Q: The target is a thioesterase domain-containing protein from Calotrichaceae, possibly just one domain of it: MTIIICPGIHHPALTEKFVACLYDKIISTANINLLTVPAHGILPLSGLHIFEFLRHRLKSNLESPVTFIGFSAGVVGAIAAAHLWQLQSGKVEAFIAIDGWGVPLFGDFPIYRMSHDYFTHWSSLLLGSGQYNFYADPPVEHLQIWENPQAVQGWLVDSKINPPCQQGLSAVEFLYKVILTS

The starting design is a 94-residue minibinder: NEDVKEFLKLLDELFDTDDDDEFQELLQKLYDLMKKITGDSGDIVKILMVELIGMASAARNGIVFDEGYPGVSKEDMRREMKRLAKKLRDLFNR

A model of the two together, with the target as the first chain:
Amino acid sequence: MTIIICPGIHHPALTEKFVACLYDKIISTANINLLTVPAHGILPLSGLHIFEFLRHRLKSNLESPVTFIGFSAGVVGAIAAAHLWQLQSGKVEAFIAIDGWGVPLFGDFPIYRMSHDYFTHWSSLLLGSGQYNFYADPPVEHLQIWENPQAVQGWLVDSKINPPCQQGLSAVEFLYKVILTS
Amino acid sequence: NEDVKEFLKLLDELFDTDDDDEFQELLQKLYDLMKKITGDSGDIVKILMVELIGMASAARNGIVFDEGYPGVSKEDMRREMKRLAKKLRDLFNR
């Protein structure tokens, strides 16, 4: 399994912290190839840039399942790249949008949204979501859910249940659940 | 191509709208029109359309600002969207 990290428009050190958390908490339990898209300026918005990076790193091995994790503006490029990967007969295992508010998400793959507060969660559901979504409670700053997910507490919301079922967990535990158990 | 011209018109309206109900209607129309144009097996055309919808939506909703790092303005997004729209038109220019 490959996880591709699609950062937003922020200092790259924040992404390094996110990646370190994934290695410590998630990668140690599975054989996972973790890739981080190098991006500056408008490159987080470019699906072609993300796709070309992924294709180069996987050496055109389309059979390896790919999970996309996009942050903020990086969700724009990531969703386009996921579609292009799938159109080229690549396998998209899952798509995880972290604070991708305002970005429509569609596809024939599992979609999950993580949000730094309840309002971002609630307002994003109309733009496409999957069965499981996360929001931080207490709310955190937008960049905190990216740089420090192990310290972010919140709720898993099962949006296919009425009324929605909520389960308390950390952001990193939510990532573990949707990456390793979906 | 009349469908591509309509797509680009609706995209500009999506970018500029202040009305959340209009935003939802335009988004659905854009998605439906993209499916009509690209079918199930589009490639670069579908990618351009997905990127354009995402960029317009993100810029309209303000997601592109970078906290503590030089970012991308709404006008930068409009300029990039116009560049991609020209590429899309060139693919269908007849």
């Amino acid at each position: 399994m490959t996880i591709i990290i699609c950062p937003g428009i922020h200092h790259p050190a924040l992404t390094e912290k996110f990646v370190a958390c994934l290695y410590d908490k998630i990668i140690s339990t599975a054989n996972i190839n973790l890739l981080t898209v190098p991006a500056h300026g408008i490159l987080p918005l470019s699906g072609l840039h993300i796709f070309e990076f992924l294709r180069h790193r996987l050496k055109s091995n389309l059979e390896s399942p790919v999970t996309f994790i996009g942050f903020s503006a990086g969700v724009v490029g990531a969703i386009a790249a996921a579609h292009l990967w799938q159109l080229q007969s690549g396998k998209v295992e899952a798509f995880i949008a972290i604070d991708g508010w305002g970005v429509p998400l569609f596809g024939d793959f599992p979609i999950y949204r993580m949000s730094h507060d309840y309002f971002t969660h609630w307002s994003s559901l109309l733009l496409g979501s999957g069965q499981y979504n996360f929001y931080a409670d207490p709310p955190v700053e937008h960049l905190q859910i990216w740089e420090n997910p192990q310290a972010v507490q919140g709720w898993l919301v099962d949006s296919k249940i009425n009324p929605p079922c909520q389960q308390g967990l950390s952001a990193v535990e939510f990532l573990y659940k949707v990456i390793l158990t979906s | 191509n009349e469908d591509v011209k309509e797509f680009l018109k609706l995209l500009d309206e999506l970018f500029d709208t202040d009305d959340d109900d209009e935003f939802q209607e335009l988004l659905q129309k854009l998605y439906d029109l993209m499916k009509k144009i690209t079918g199930d097996s589009g490639d670069i055309v579908k990618i351009l359309m997905v990127e354009l919808i995402g960029m317009a939506s993100a810029a309209r909703n303000g997601i592109v600002f970078d906290e503590g790092y030089p970012g991308v303005s709404k006008e930068d997004m409009r300029r990039e969207m116009k560049r991609l729209a020209k590429k899309l038109r060139d693919l269908f220019n007849r």

How does it sit?

A: Nothing here is assayed; all structures and effects on binding are model predictions. The binder's helix 2 lies against target Pro104, Phe106 and Leu127. Helix 3 sets Ile47 against target Ala80, His83 and Leu84, and hydrogen-bonds to the backbone of target Gly47 and Gly102. The following loop reaches target Ser72 and Ile9 through Pro12, while helix 4 meets target Ile42 and Leu45.

Q: In round one, does mutating binder Glu80 to Ala weaken predicted binding?

A: No, it is about unchanged. Glu80, in helix 4, rests against target Ile42, whereas the short Ala keeps no steady contact. That contact seems to be worth little. The starting design remains the incumbent.

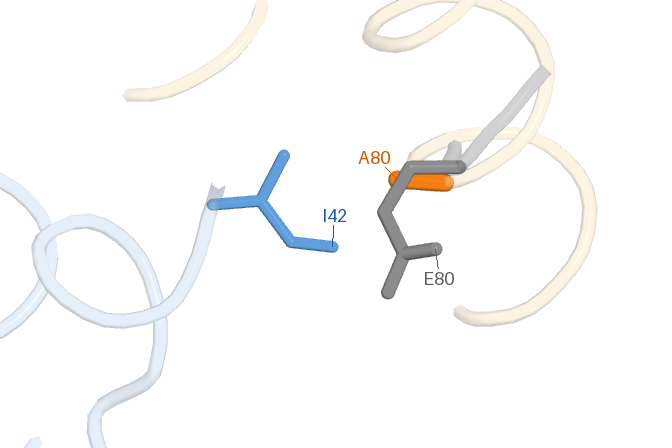
Glu80 to Ala beside target Ile42, with the old side chain gray, the new one orange and target residues blue. Only one of the repeated predictions is pictured each time, with dashes for its possible hydrogen bonds; the text counts only contacts that most of the models share.

Q: Is the binder predicted to be worse than the incumbent after Ile63 to Glu?

A: No, better. In the loop, Ile63 lies against target Ser72, Gly100 and Trp101. Glu still touches Trp101 and adds hydrogen bonds to Ser72 and the Ala73 backbone. This spot probably rewards an acceptor, which a hydrocarbon side chain cannot supply. Glu63 is carried forward.

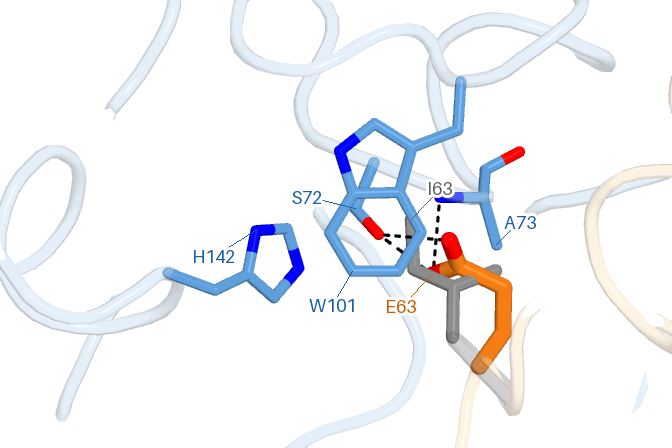
Ile63 to Glu near target Ser72, Ala73 and Trp101, with the old binder laid onto the new pose.

Q: What happens to binding with Gln24 to Leu and Tyr31 to Lys?

A: It is predicted to improve. Both sit in helix 2. Gln24 only grazes target Ser123 and Leu126, while Leu settles against both. Lys31 trades Tyr's contact with target Pro104 for a hydrogen bond to the Leu126 backbone and packing against Leu127. Either could help secure this largely greasy patch, and both join the incumbent.

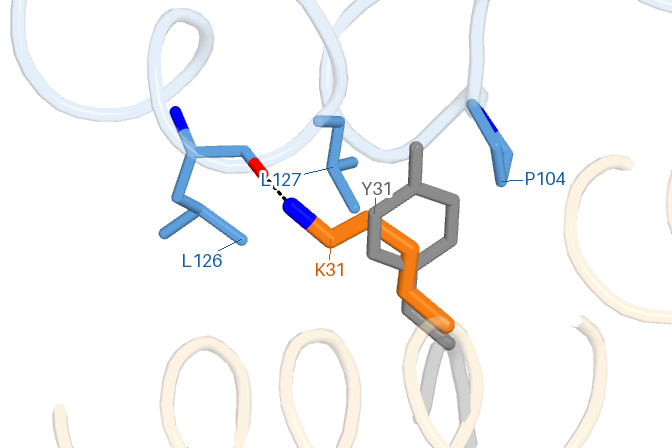
Tyr31 to Lys among target Pro104, Leu126 and Leu127.

Q: Do Leu24 to Tyr and Phe65 to Ile make it a weaker binder?

A: Yes, the prediction is weaker. Tyr24 hydrogen-bonds to target Ser123 but gives up Leu126, and Ile65, in the loop, loses Phe's contact with target Ile9. The new bond may not repay the lost nonpolar packing, though neither mutation can be blamed alone.

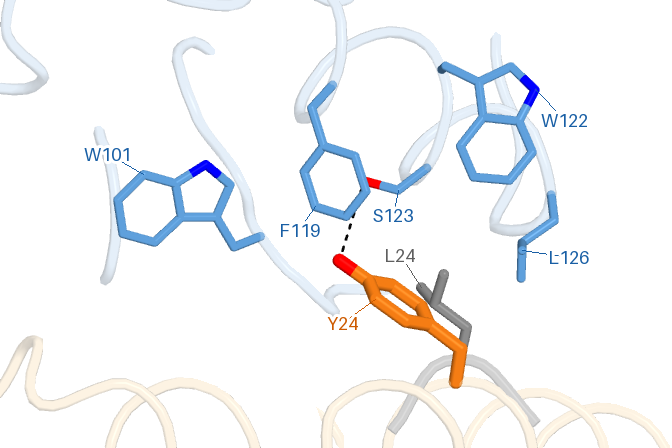
Leu24 to Tyr near target Ser123 and Leu126.

Q: Is it worse than the incumbent after Glu67 to Asp and Met77 to Val?

A: No, it is expected to bind better. Glu67 has no lasting contact, but the shorter Asp lies against target Leu143. Val77 touches target Leu45 just as Met does. Nearby, binder Asp66 gains a backbone-to-backbone hydrogen bond with target Ile9, and binder Ala58 meets target Ala73. The pair may seat the loop more snugly, and both are kept.

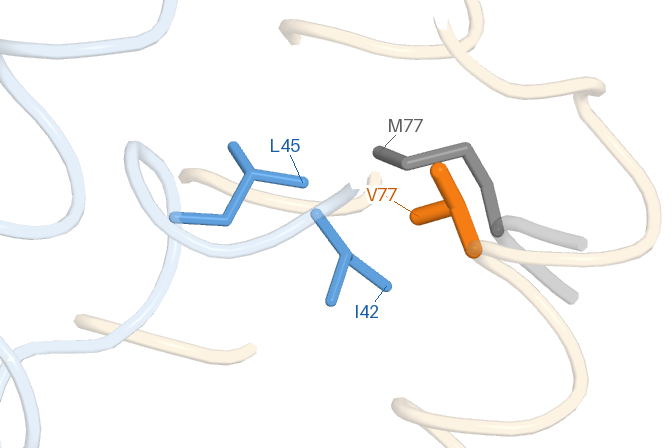
Met77 to Val beside target Ile42 and Leu45.

Q: What if we go with Asp43 to Pro and Glu51 to Gln?

A: Predicted binding hardly moves. Pro43 adds a loop contact with target Leu87. In helix 3, Gln51 keeps Glu's hydrogen bond to the target Gly47 backbone and its packing against Ala80, which suggests that the bond needs no negative charge. Neither is adopted.

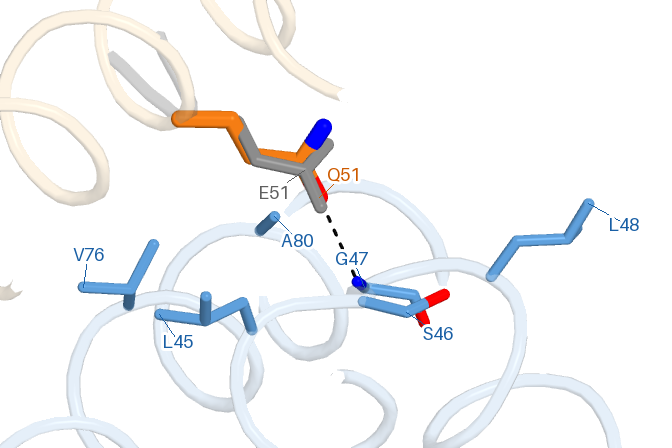
Glu51 to Gln near target Gly47 and Ala80.

Q: Do Lys46 to Arg and Arg60 to Phe weaken it?

A: Yes, modelled binding is weaker. Both are in helix 3. Arg46 lies against target Phe106 as Lys does, and Phe60 engages target Trp101, which Arg only brushes. But binder Phe23, Leu24 and Ala58 each lose a contact, so the added ring may unsettle the surrounding fit.

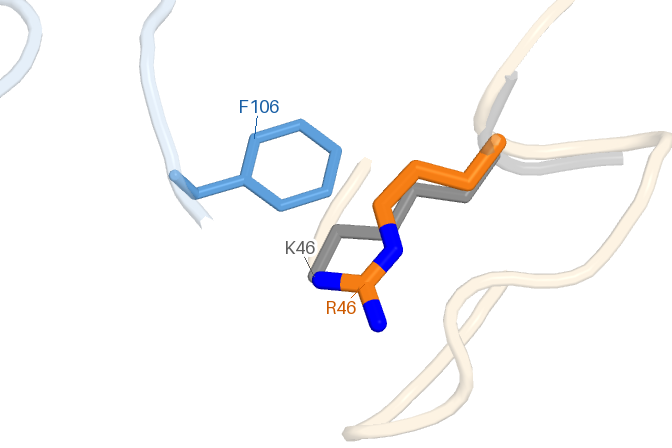
Lys46 to Arg beside target Phe106.

Q: After Phe23 to Trp and Ile47 to Val, is it worse than the incumbent?

A: Yes, worse in the prediction. Trp23 keeps target Trp101 and Gly102 and also reaches Phe119, while the smaller Val47 holds target Ala80 and Leu84 but loses His83. Binder Leu24 shifts from target Leu126 to Trp122, perhaps nudged by its bulkier neighbour.

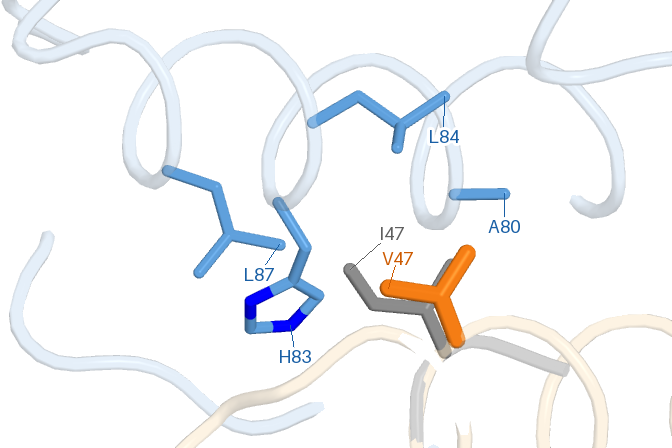
Ile47 to Val against target Ala80, His83 and Leu84.

Q: What happens with Gly54 to Tyr and Phe65 to Leu?

A: Predicted binding gets much weaker. Gly54, in helix 3, just skims target Val76, Gly102 and Val103. Tyr presses against Ile79, Val103, Pro104 and Phe106 and hydrogen-bonds to the Pro104 backbone, while residue 65 turns from target Ile9 to Leu45. The whole binder shifts, and its Phe23 and Leu24 lose contacts. A ring probably finds too little room at 54, although Leu65 may share the cost.

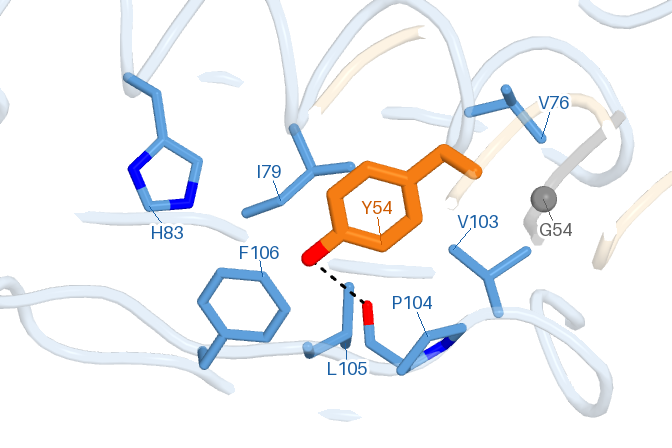
Gly54 to Tyr among target Ile79, Val103, Pro104 and Phe106.

Q: Do Ala58 to Ser and Asp66 to Glu make it weaker?

A: No, computed binding is about the same. Ser58 stays small and still meets target Ala73. Glu66 preserves Asp's backbone bond with target Ile9, its hydrogen bonds to Ser72 and His142, and its packing against Leu143. Either acid seems to serve, and the incumbent stands.

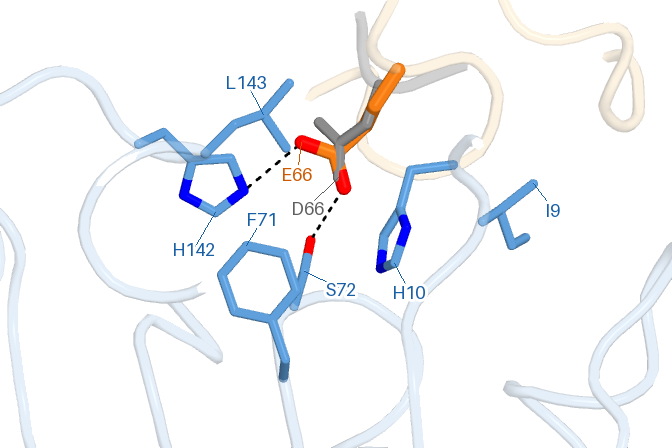
Asp66 to Glu near target Ile9, Ser72, His142 and Leu143.

Q: Is it worse than the incumbent after Glu63 to Leu and Val64 to Ile?

A: Yes, it is predicted to bind worse. Leu63 touches target Ser72 and Ala73 but cannot make Glu's hydrogen bond to the Ala73 backbone. Ile64 rests on target Ile9 as Val does. The mutations come together, but the result fits round two, where Glu also beats a hydrophobic residue at 63.

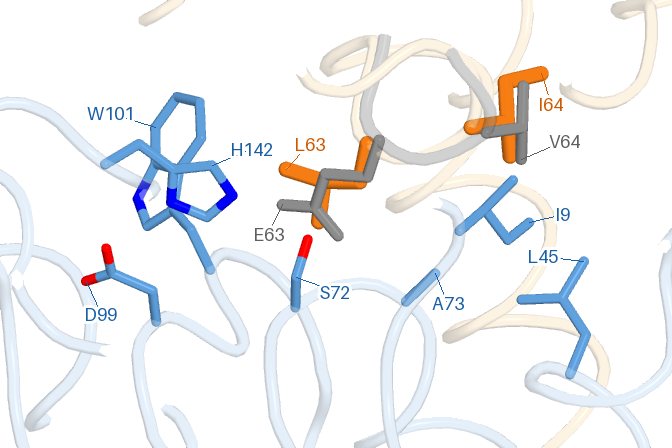
Glu63 to Leu and Val64 to Ile near target Ile9, Ser72 and Ala73.

Q: What do Leu24 to Met and Lys31 to Tyr do to binding?

A: They are expected to weaken it. Met24 retains target Ser123 and Leu126. Tyr31 returns to target Pro104, giving up Leu127 and the bond to the Leu126 backbone, and the distant binder Asp66 loses its hydrogen bonds. Losing Lys is a plausible cause, though it is not isolated.

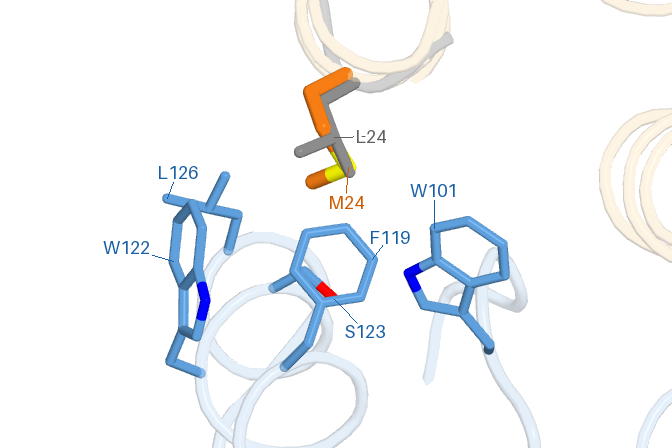
Leu24 to Met near target Ser123 and Leu126.

Q: Do Leu24 to Ile and Ile47 to Val weaken it?

A: No, the prediction is roughly level, so neither is kept. Ile24 holds target Ser123 and exchanges Leu126 for Phe119, another nonpolar partner. This time Val47 keeps target Ala80, His83 and Leu84. Val's apparent tolerance here points toward Trp23 as the trouble in round eight.

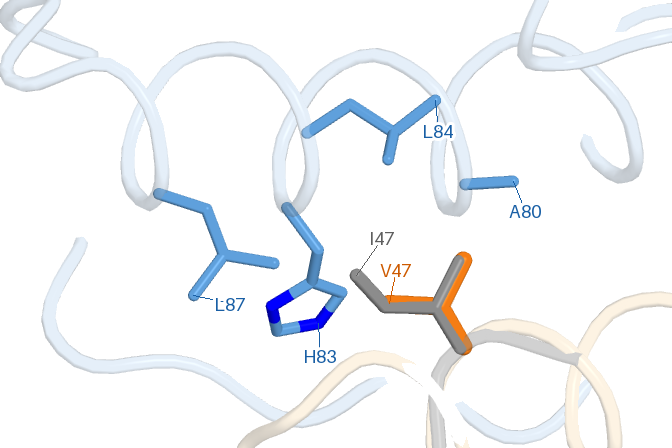
Ile47 to Val beside target Ala80, His83 and Leu84.

Q: Is it worse than the incumbent after Lys46 to Arg alone?

A: No, modelled binding is about equal, and Lys stays. Both long side chains lie against target Phe106. Binder Asp66 loses its hydrogen bonds while Glu63 gains one to target Ser72, so Asp66's bonds may be dispensable. The result also makes Phe60 the likelier liability in round seven.

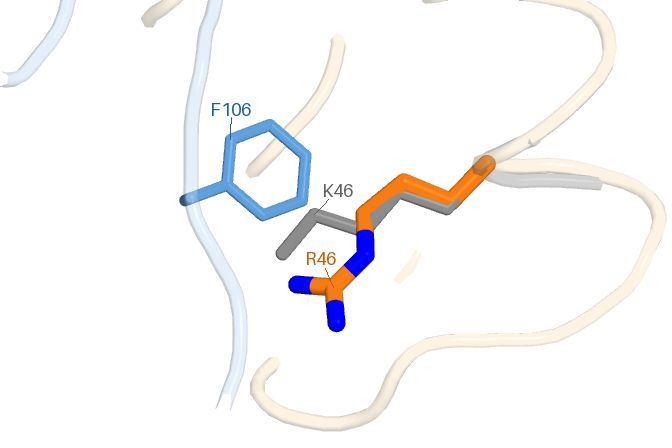
Lys46 to Arg against target Phe106.

Q: What happens if we go with Leu24 to Gln and Tyr69 to Phe?

A: Predicted binding falls sharply. The polar Gln24 loses target Ser123 and scarcely reaches Leu126. In the loop, Phe69 keeps target His10 and His11 but swaps Pro12 for Ile9. Lost packing at 24 is a plausible cause, but the missing hydroxyl at 69 could matter too.

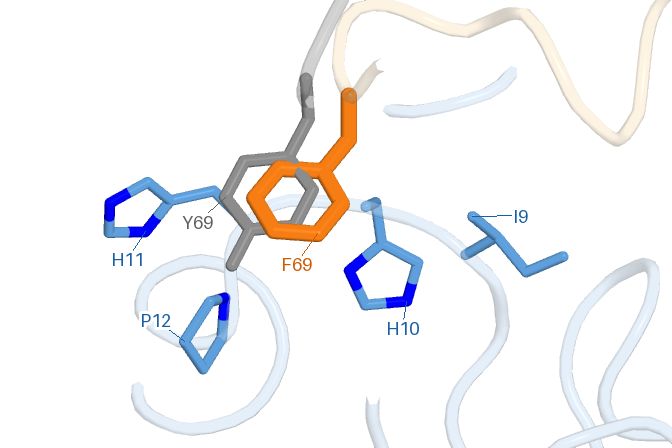
Tyr69 to Phe beside target Ile9, His10, His11 and Pro12.

Q: Do Leu24 to Gln and Met55 to Lys make it weaker?

A: Yes, far weaker in the prediction. Gln24 again only grazes target Leu126. Lys55, in helix 3, keeps Met's packing against target Leu45 and adds a hydrogen bond to its backbone. Two large drops share Gln24, which implicates it, although a charge beside Leu45 may also be costly.

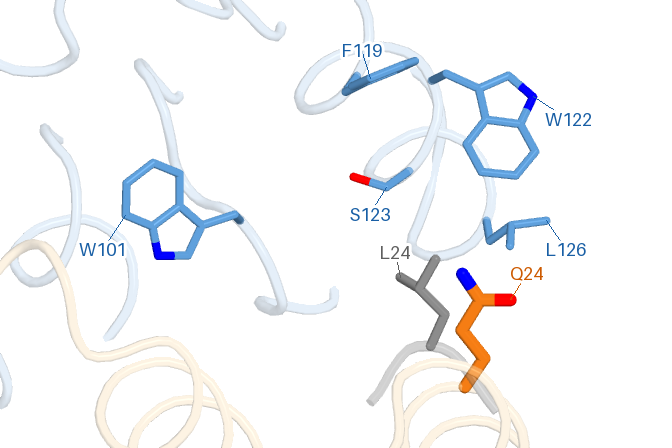
Leu24 to Gln near target Ser123 and Leu126.

Q: Is it worse than the incumbent after Leu27 to Met and Val77 to Tyr?

A: Yes, computed binding is worse. Met27 keeps target Gly102 and Leu127 and adds Pro104, while Tyr77 keeps target Leu45 and adds Ile42. Those gains do not explain the decline, but binder Ala58, Glu63 and Val64 each lose packing, hinting at a disturbed loop.

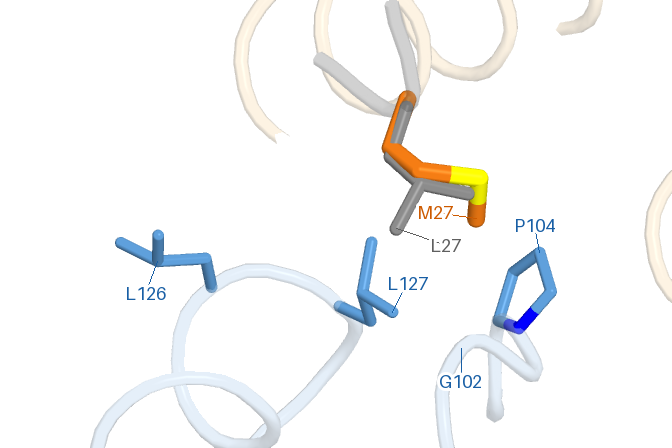
Leu27 to Met among target Gly102, Pro104 and Leu127.

Q: Which design is best overall?

A: The incumbent from round five, which has a confidently modelled interface and is predicted to bind far better than the start. It carries Gln24 to Leu, Tyr31 to Lys, Ile63 to Glu, Glu67 to Asp and Met77 to Val.

Its sequence is: NEDVKEFLKLLDELFDTDDDDEFLELLQKLKDLMKKITGDSGDIVKILMVELIGMASAARNGEVFDDGYPGVSKEDVRREMKRLAKKLRDLFNR

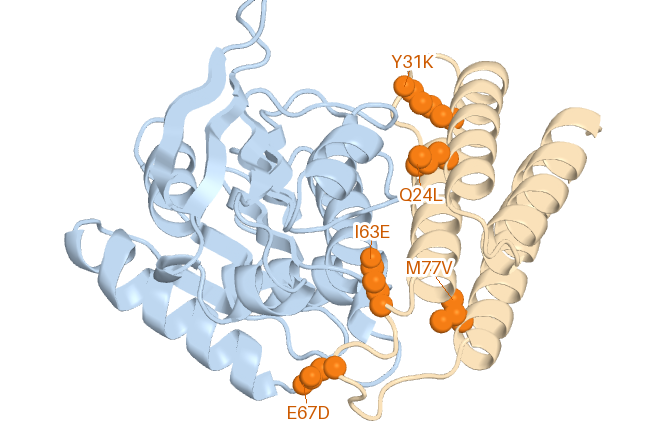
The final complex, with the target pale blue, the binder pale orange and side chains that differ from the start as orange spheres.

Q: What does this target want from a binder?

A: In helix 2, the predictions favor Leu or Ile at 24 by target Ser123, and Lys31 reaching the target Leu126 backbone, alongside Phe23 and Leu27. In helix 3 they favor a branched hydrophobic residue at 47 against target Ala80, His83 and Leu84, Glu or Gln at 51 for the target Gly47 backbone, and small residues at 54 and 58.

In the loop they favor Glu63 by target Ser72 and Ala73, with either acid at 66. Asp67 by target Leu143 and Val77 on target Leu45 are favored as a pair, while Tyr69 covers target His10 through Pro12.

They argue against Gln at 24, a hydrophobic residue at 63 and, on evidence from paired mutations, new or larger rings at 23, 24, 31, 54, 60 and 77. Extra contact at one position often comes with a poorer modelled fit elsewhere.